The binder covers a surface of helices, strands and loops on a GntR family transcriptional regulator from the Bacteroidota/Chlorobiota group, where hydrophobic side chains lie among many acidic ones.

Target sequence: MEEITQPIPKYYQIYKKLLKQIRSGKFEEFDRFYSDTELVEKYDVSRGTIREAVKLLIQQGYIVREQGKGTFVTSPTIEQDSDKLMGFTELMVKHDIEPSAKVIEREVVDAPLDLKGLMDLEDETRMVRIVRIRYGNEEPLIIEQSYFVYDLFQPIYEMDLEANSIYELLYKYTDTRLGEARQRITAVNAEKEEADLLNVDTGAPLLLMKRLIKTKEGNYFQYSEDLYRSDRINFTTTTKPYENSHDNHGLPLELRDQSW

Starting binder, a nanobody of 119 residues: QVKLQESGGGLVQPGGSLRLSCASSVPISSFRAMGWYRQAPGKQRELVAGIADDGYTFYADSVKGRFTISRDDAKNTVFLQMNSLTTEDTAVYYCNADATTFLRYDNYWGQGTQVTVSS

Co-folded model of the target and the binder:
Amino acid sequence: MEEITQPIPKYYQIYKKLLKQIRSGKFEEFDRFYSDTELVEKYDVSRGTIREAVKLLIQQGYIVREQGKGTFVTSPTIEQDSDKLMGFTELMVKHDIEPSAKVIEREVVDAPLDLKGLMDLEDETRMVRIVRIRYGNEEPLIIEQSYFVYDLFQPIYEMDLEANSIYELLYKYTDTRLGEARQRITAVNAEKEEADLLNVDTGAPLLLMKRLIKTKEGNYFQYSEDLYRSDRINFTTTTKPYENSHDNHGLPLELRDQSW
Amino acid sequence: QVKLQESGGGLVQPGGSLRLSCASSVPISSFRAMGWYRQAPGKQRELVAGIADDGYTFYADSVKGRFTISRDDAKNTVFLQMNSLTTEDTAVYYCNADATTFLRYDNYWGQGTQVTVSS
């Protein structure tokens, strides 16, 4: 008898319910979490089922056991340094998180209308459009939509983009080297489809990261729009005081409005 | 189904002006970008002008300074004002709308409108 489909396991249902409580603001960071005994009573399931759900919460970093003290809620936020162009795989490895990916779309397209202007592309320019969902410890974290200049991307186009970092493949199999990138971050609300893919509620806050990336030679290579779960990934930067910049009525010159 | 309808083409003398319109069956605020392409006989289709959803405009070098693209979201219409026309501007002009989302690459094209510049 073949098993064609199975229902969602009970431990995973419990895990999802507990995670929802943690995310809802019911707990402050470092609040005491339920004991296994309390959870067995609360959900009327076997102790084995509770242990599996709790193990998953610990593995994902939402709770921690302190020997002799109990179980406590934590906030597993991944810090991304916005001053460096770092790929997702490298970010996950830096934080001891197992990266994975699912390719939703991979196609060669004519350069999008607005990208022709933004990236100063010739009319015939083809681009590779790739949409991936990025996972950390099997939890969805990012939806990436990226456009690459076809001629520069083509040597790696047929490679396994679920198992490999695109930037590592470019470094290893092409002469393309990344240079300056410009980034813009905006808060957005998850639309229904995005929420389903990221396993968040519709309307949940996301960070939209737009990146415009040049090669070391100064040619435009990549444009991307990435949706980050704001409850899992923070962007950080280090800034310095604005020097010698009180010449126009006290407003620093470099703080004036810039075009994208 | 998104439909784009161009209008405003026709015959004009060199130095003259025309204004093309592209009406959309859906709100143009939903598009990533809209623009105009043209194809002269025996030539490849080329970008003329575009306008992004944030208002950023861009033009082919051959028309810069002579053509102006604009949009009216209330009328669901994009316009191309063409001034100082020359015989080299003779072509079929096509409206394009980029409706690409995170999950799907989508582009829509109008049927085209003929612009003929001759004395």
């Amino acid at each position: 008898m073949e098993e064609i489909t199975q229902p969602i396991p009970k431990y995973y249902q419990i895990y999802k319910k507990l995670l929802k409580q943690i995310r809802s603001g019911k707990f402050e960071e470092f609040d005491r979490f339920y004991s296994d005994t309390e959870l067995v009573e609360k959900y009327d399931v076997s102790r084995g089922t509770i242990r599996e759900a709790v193990k998953l919460l610990i593995q994902q970093g939402y709770i921690v056991r302190e020997q002799g003290k109990g179980t406590f809620v934590t906030s597993p936020t991944i810090e991304q340094d916005s001053d460096k162009l770092m790929g997702f795989t490298e970010l996950m490895v830096k934080h001891d998180i197992e990266p994975s990916a699912k390719v939703i779309e991979r196609e060669v397209v004519d350069a999008p209308l607005d990208l022709k202007g933004l990236m100063d592309l010739e009319d015939e320019t083809r681009m590779v459009r790739i949409v991936r969902i990025r996972y950390g410890n099997e939890e969805p974290l990012i939806i990436e939509q990226s456009y690459f200049v076809y001629d520069l991307f083509q040597p790696i186009y047929e490679m396994d983009l679920e198992a490999n970092s695109i930037y590592e493949l470019l470094y290893k199999y092409t002469d393309t080297r990344l240079g300056e990138a410009r980034q813009r971050i905006t808060a957005v609300n998850a639309e229904k489809e995005e929420a389903d893919l990221l396993n968040v509620d519709t309307g949940a806050p996301l960070l939209l990261m737009k990146r415009l990336i040049k090669t070391k030679e100064g040619n435009y290579f990549q444009y991307s729009e990435d949706l980050y779960r704001s409850d899992r990934i923070n962007f950080t930067t280090t800034t310095k005081p604005y020097e010698n910049s009180h010449d126009n009525h006290g407003l620093p010159l470099e703080l004036r409005d810039q075009s994208w | 189904q998104v439909k784009l309808q161009e209008s405003g083409g026709g015959l004009v003398q060199p130095g003259g002006s025309l204004r093309l319109s592209c009406a959309s069956s859906v709100p143009i605020s939903s598009f990533r970008a809209m623009g105009w392409y043209r194809q002269a006989p025996g030539k490849q289709r080329e970008l003329v002008a575009g306008i992004a959803d944030d208002g950023y405009t861009f033009y082919a070098d051959s028309v810069k300074g002579r053509f102006t693209i604009s949009r009216d979201d209330a009328k669901n219409t994009v316009f191309l004002q063409m001034n100082s026309l020359t015989t080299e501007d003779t072509a079929v002009y096509y409206c394009n709308a980029d409706a690409t989302t995170f999950l799907r690459y989508d582009n829509y094209w109008g049927q085209g409108t003929q612009v003929t510049v001759s004395s």

All structures and binding outcomes here are computed, not measured in the lab. Numbering runs sequentially along each chain and follows no antibody scheme.

Do the binder mutations L103→F and R104→Y tend to improve or spoil predicted binding? They tend to spoil it. In the binder's CDR3 loop, L103 rests against target E193 and L197, while R104 only grazes target R129. Two aromatic rings may fit poorly here, but the candidate has no reliable modelled placement, and neither mutation can be blamed alone.

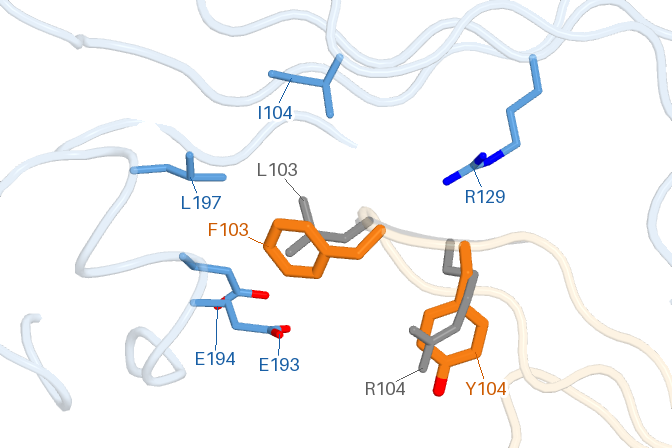
L103→F and R104→Y near target R129, E193 and L197, with old side chains gray, new ones orange and target residues blue. Each close-up shows one of several predicted models, with close polar atoms joined by dashes; the text counts only contacts that most of the models share.

Is the Y105→W candidate a weaker or stronger partner for the target? Much weaker, the prediction suggests. Y105 in CDR3 lies against target V109 and R129 and hydrogen bonds to the backbone of D110. Tryptophan is larger and lacks the hydroxyl, so it may upset both fit and bonding, though its position is uncertain.

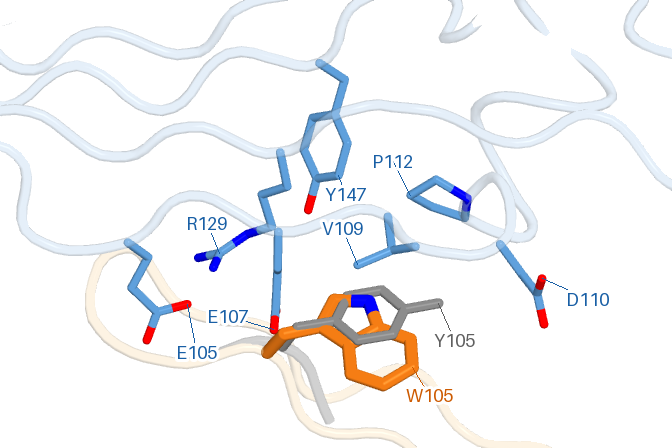
Y105→W beside target V109, D110 and R129.

Does combining R32→K, A99→M, F102→L and R104→K hurt binding? No, predicted binding is essentially unchanged, and the starting design stays. In CDR1, R32 forms salt bridges with target D114 and E225, and lysine keeps only the latter. In CDR3, L102 retains the backbone hydrogen bond to target R129 and contact with I143, trading Q145, E225 and L227 for E194. Binder positions 99 and 104 make little contact before or after.

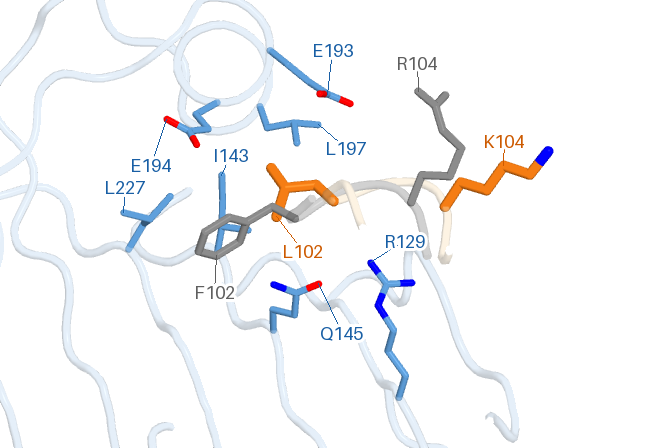
F102→L and R104→K near target R129, I143 and E194.

What is the best estimate of whether R32→G strengthens, weakens or preserves binding? It weakens it greatly, by the computed estimate. Glycine removes the positive side chain that reaches target D114 and E225, and no dependable complex emerges. Since lysine is tolerated in the previous candidate, a positive charge here probably matters.

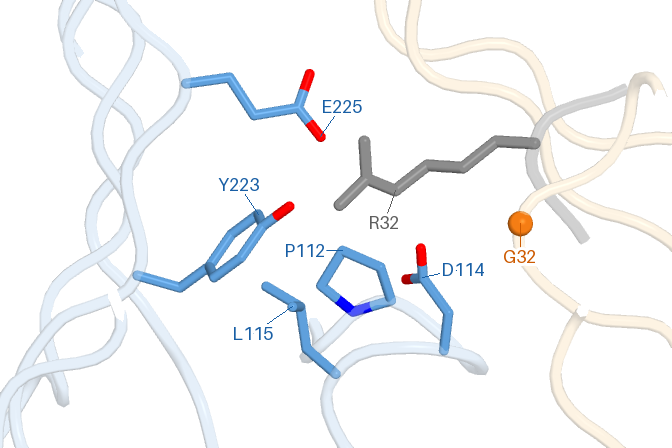
R32→G beside target D114 and E225.

Do L103→A and Y105→H leave binding better or worse than in the best design so far? Worse, as modelled. A103 still touches target E193 but no longer reaches L197. H105 stays against target V109 and R129 but loses the hydrogen bond to the D110 backbone. Both side chains are shorter, and either loss could explain the decline.

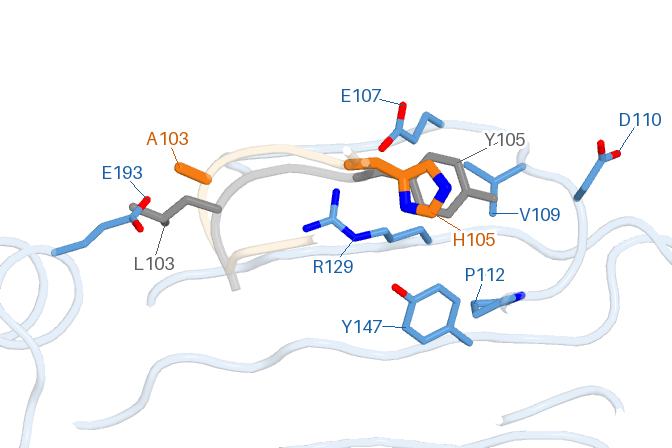
Y105→H and L103→A near target V109, D110, R129 and E193.

Do R32→P, G50→N, D98→F and Y105→N together tend to improve or spoil binding? They are predicted to spoil it badly. The mutations remove the binder's charge at 32 and its ring at 105, while adding bulk near target L113 (from G50 in CDR2) and D114 (from D98 in CDR3). No trustworthy placement results, and the effects cannot be separated.

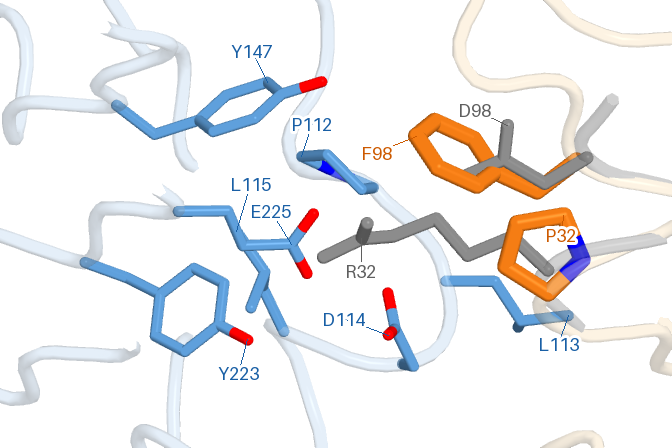
R32→P and D98→F near target L113, D114 and E225, with the candidate laid onto the earlier design's pose.

Is the candidate with R32→K and A33→K a weaker or stronger partner? Far weaker, it appears from the prediction, with no settled binding position. A33 in CDR1 sits against target L113 and D114, where a long lysine may not fit despite the nearby acid. That makes A33→K the likelier culprit, although R32→K is only seen to be tolerated alongside other mutations.

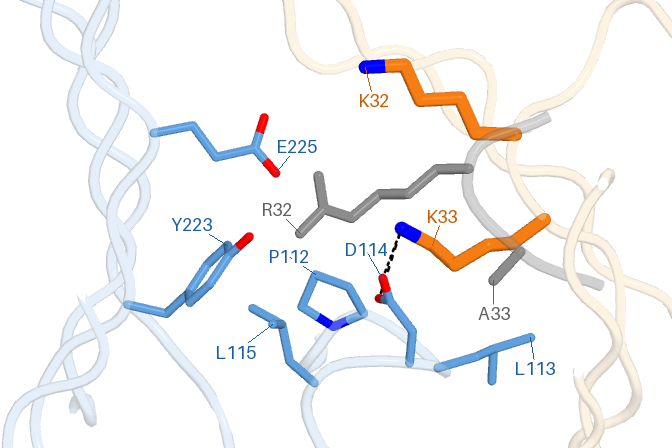
A33→K and R32→K beside target L113, D114 and E225.

Do Y56→R and D98→N hurt binding? No, they are predicted to help, and this becomes the best design so far. Binder D98 holds a negative charge close to target D114. Neutral asparagine removes that repulsion, touches target P112 and hydrogen bonds to the L113 backbone. Binder F102 also gains target V131 and E194 while losing E225. Position 56 in CDR2 only brushes the target either way, so D98→N is the more plausible cause, but it is not tested alone.

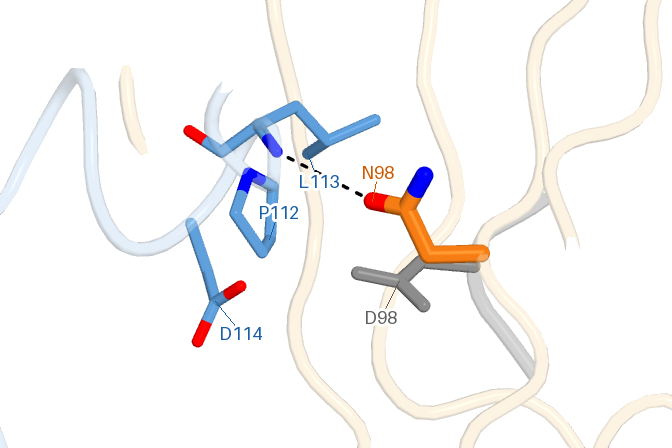
D98→N beside target P112, L113 and D114.

Would R32→H, A52→G, F102→Y and Y105→N be expected to strengthen, weaken or preserve binding? Weaken it sharply, by this estimate. Histidine is shorter than arginine and mostly uncharged, so it probably cannot replace the salt bridges, and N105 lacks the ring that covers target V109, P112, R129 and Y147. A52 in CDR2 only skims target D114. With the complex uncertain, little can be inferred about binder positions 52 or 102.

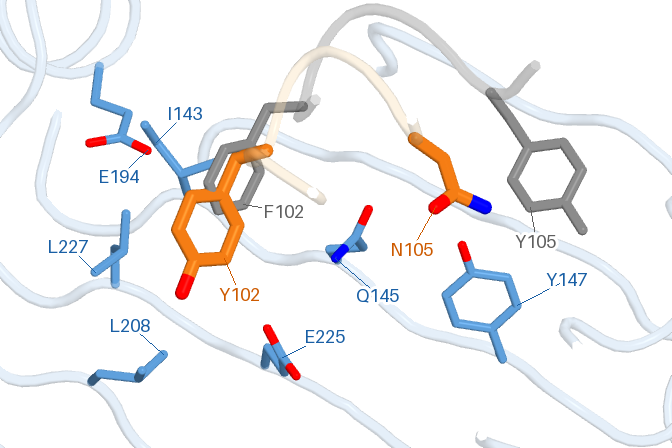
F102→Y and Y105→N near target I143, Q145, Y147 and E225.

Do D54→Y and F58→S leave binding better or worse than in the best design so far? Far worse, as computed. Both lie in CDR2, where D54 has no steady partner in this design and F58 covers target D114 and G117. Losing that ring is the simplest explanation, though the candidate cannot be placed with confidence.

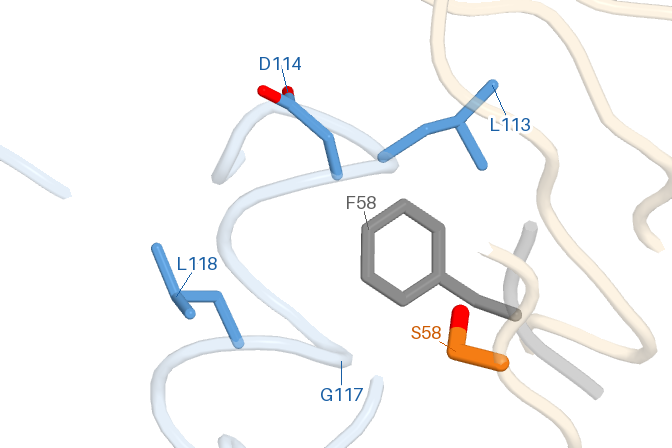
F58→S beside target L113, D114 and G117.

Does F102→Y on its own tend to improve or spoil binding? It improves predicted binding and is carried forward. Tyrosine keeps the ring's contacts with target V131, I143, Q145, E194 and L227, and hydrogen bonds appear to E193 and to the backbone of E225. The hydroxyl seems to suit the polar rim of this hydrophobic patch. The gain comes even though binder N98 loses its contact with target P112 and its bond to L113.

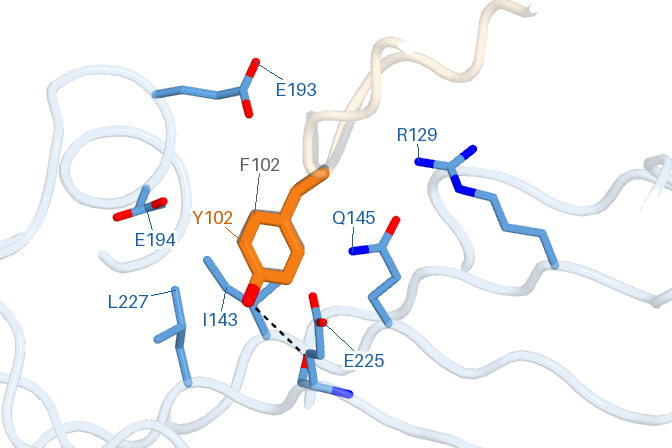
F102→Y among target I143, E193, E225 and L227.

Is the candidate with R56→M, Y102→L, L103→R and R104→S a weaker or stronger partner? Stronger, the prediction suggests, and all four mutations enter the best design so far. R103 gives up target L197 for contact with I104 and a salt bridge with E193, a natural match for this acidic spot. L102 touches target V131, I143 and E193 but loses tyrosine's hydrogen bonds. S104 loses a backbone bond to target R129, and M56 makes no lasting contact. The new salt bridge may outweigh these losses.

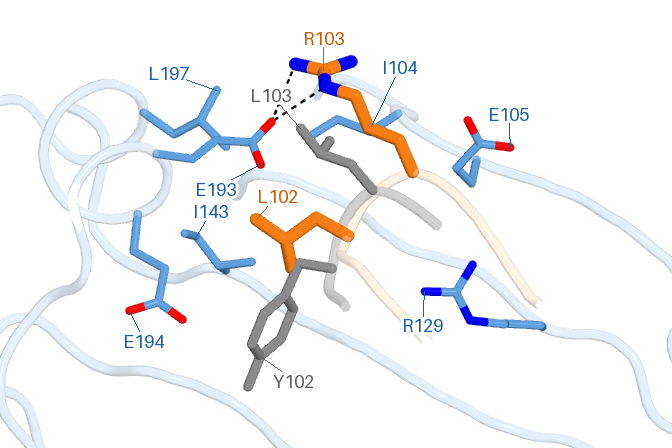
Y102→L and L103→R near target I104, I143 and E193.

Do R32→S and G50→L hurt binding? Yes, they are predicted to hurt it severely. S32 loses target P112 and the salt bridges with D114 and E225. L50 now presses against target L113 and D114, but binder F58 loses contact with both, as though crowded out. The new packing does not seem to make up for what is lost.

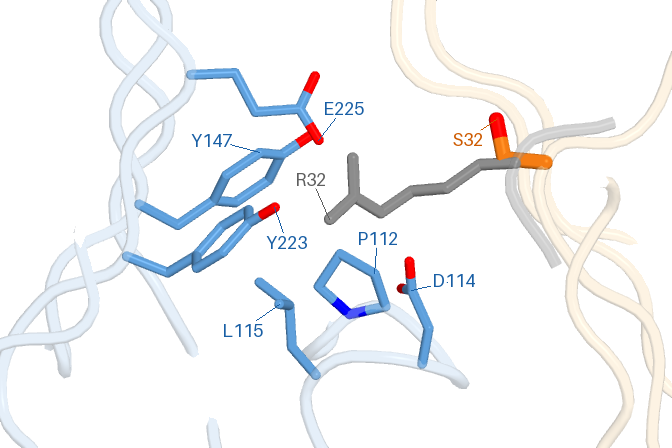
R32→S beside target P112, D114 and E225.

What is the best estimate for A52→L with R103→L: is binding strengthened, weakened or preserved? Weakened, by the computed estimate. L52 adds contact with target D114 and L118, while binder F58 slips off D114. L103 regains target L197 but cannot form the salt bridge with E193. This supports a role for arginine, although bulk at binder position 52 could also contribute.

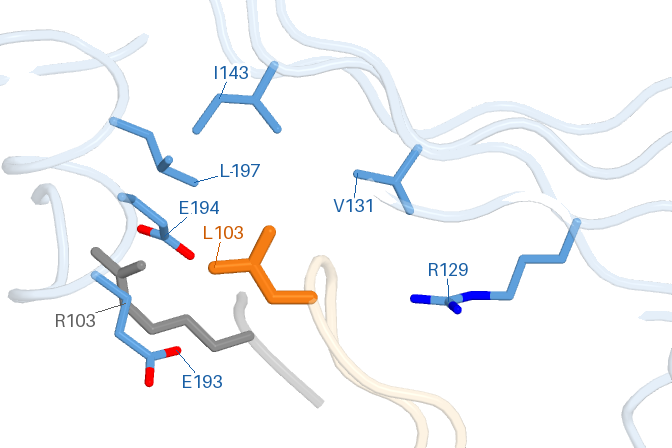
R103→L near target E193, E194 and L197, with the old binder laid onto the new pose.

Do A33→P, G35→T, F58→Y and N98→Q leave binding better or worse than in the best design so far? Much worse, as modelled. All four binder positions, including G35 in CDR1, surround target L113, and N98 hydrogen bonds to its backbone. Each replacement is larger, so crowding is plausible, but there is no reliable complex to confirm it.

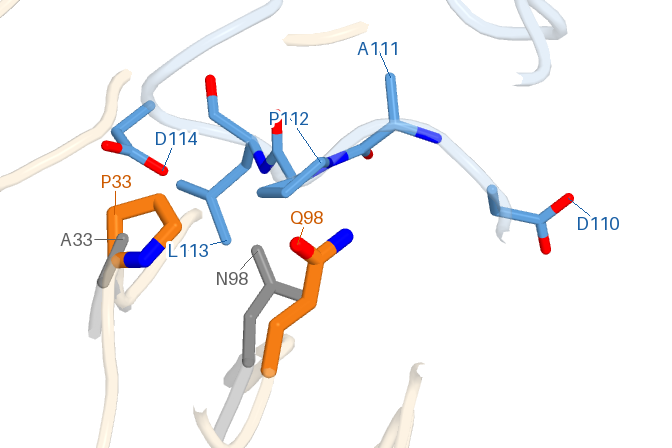
N98→Q and A33→P near target P112, L113 and D114, with the candidate laid onto the earlier design's pose.

Does L102→I tend to improve or spoil binding? It seems to do neither in the prediction, so leucine stays. Isoleucine keeps target E193 but exchanges V131 and I143 for E194 and L197. One set of contacts apparently serves about as well as the other.

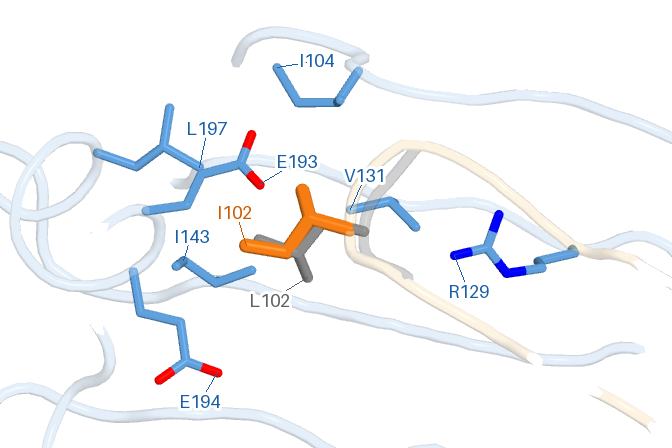
L102→I among target V131, I143, E193 and L197.

The best design overall carries Y56→M, D98→N, F102→L, L103→R and R104→S relative to the start. It is predicted to bind far better than the starting nanobody, with a confidently modelled interface.

Its sequence: QVKLQESGGGLVQPGGSLRLSCASSVPISSFRAMGWYRQAPGKQRELVAGIADDGMTFYADSVKGRFTISRDDAKNTVFLQMNSLTTEDTAVYYCNANATTLRSYDNYWGQGTQVTVSS

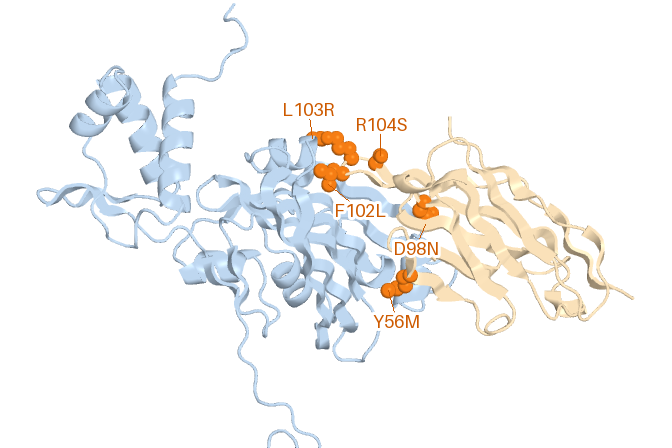
The whole final complex, with the target pale blue, the binder pale orange and side chains that differ from the start as orange spheres.

Against this target, the predictions favor positive side chains that reach its acids: binder R32 for target D114 and E225, and probably binder R103 for target E193. Every candidate lacking arginine or lysine at 32 fares far worse. Around target L113 and D114, they favor small residues at binder positions 33, 35, 50 and 52, phenylalanine at 58 and neutral asparagine at 98, although this evidence comes from combined mutations.

In CDR3, the predictions also favor tyrosine at 105, whose ring covers target V109, P112 and R129 while it bonds to the D110 backbone. Binder position 102 is more permissive, accepting aromatic or branched hydrophobic side chains, with tyrosine ahead of phenylalanine in a direct comparison. Binder positions 56 and 104 touch little in the best design. The changes to avoid, by these predictions, are removing the charge at 32, replacing Y105, adding bulk around target L113 and placing an acid beside target D114.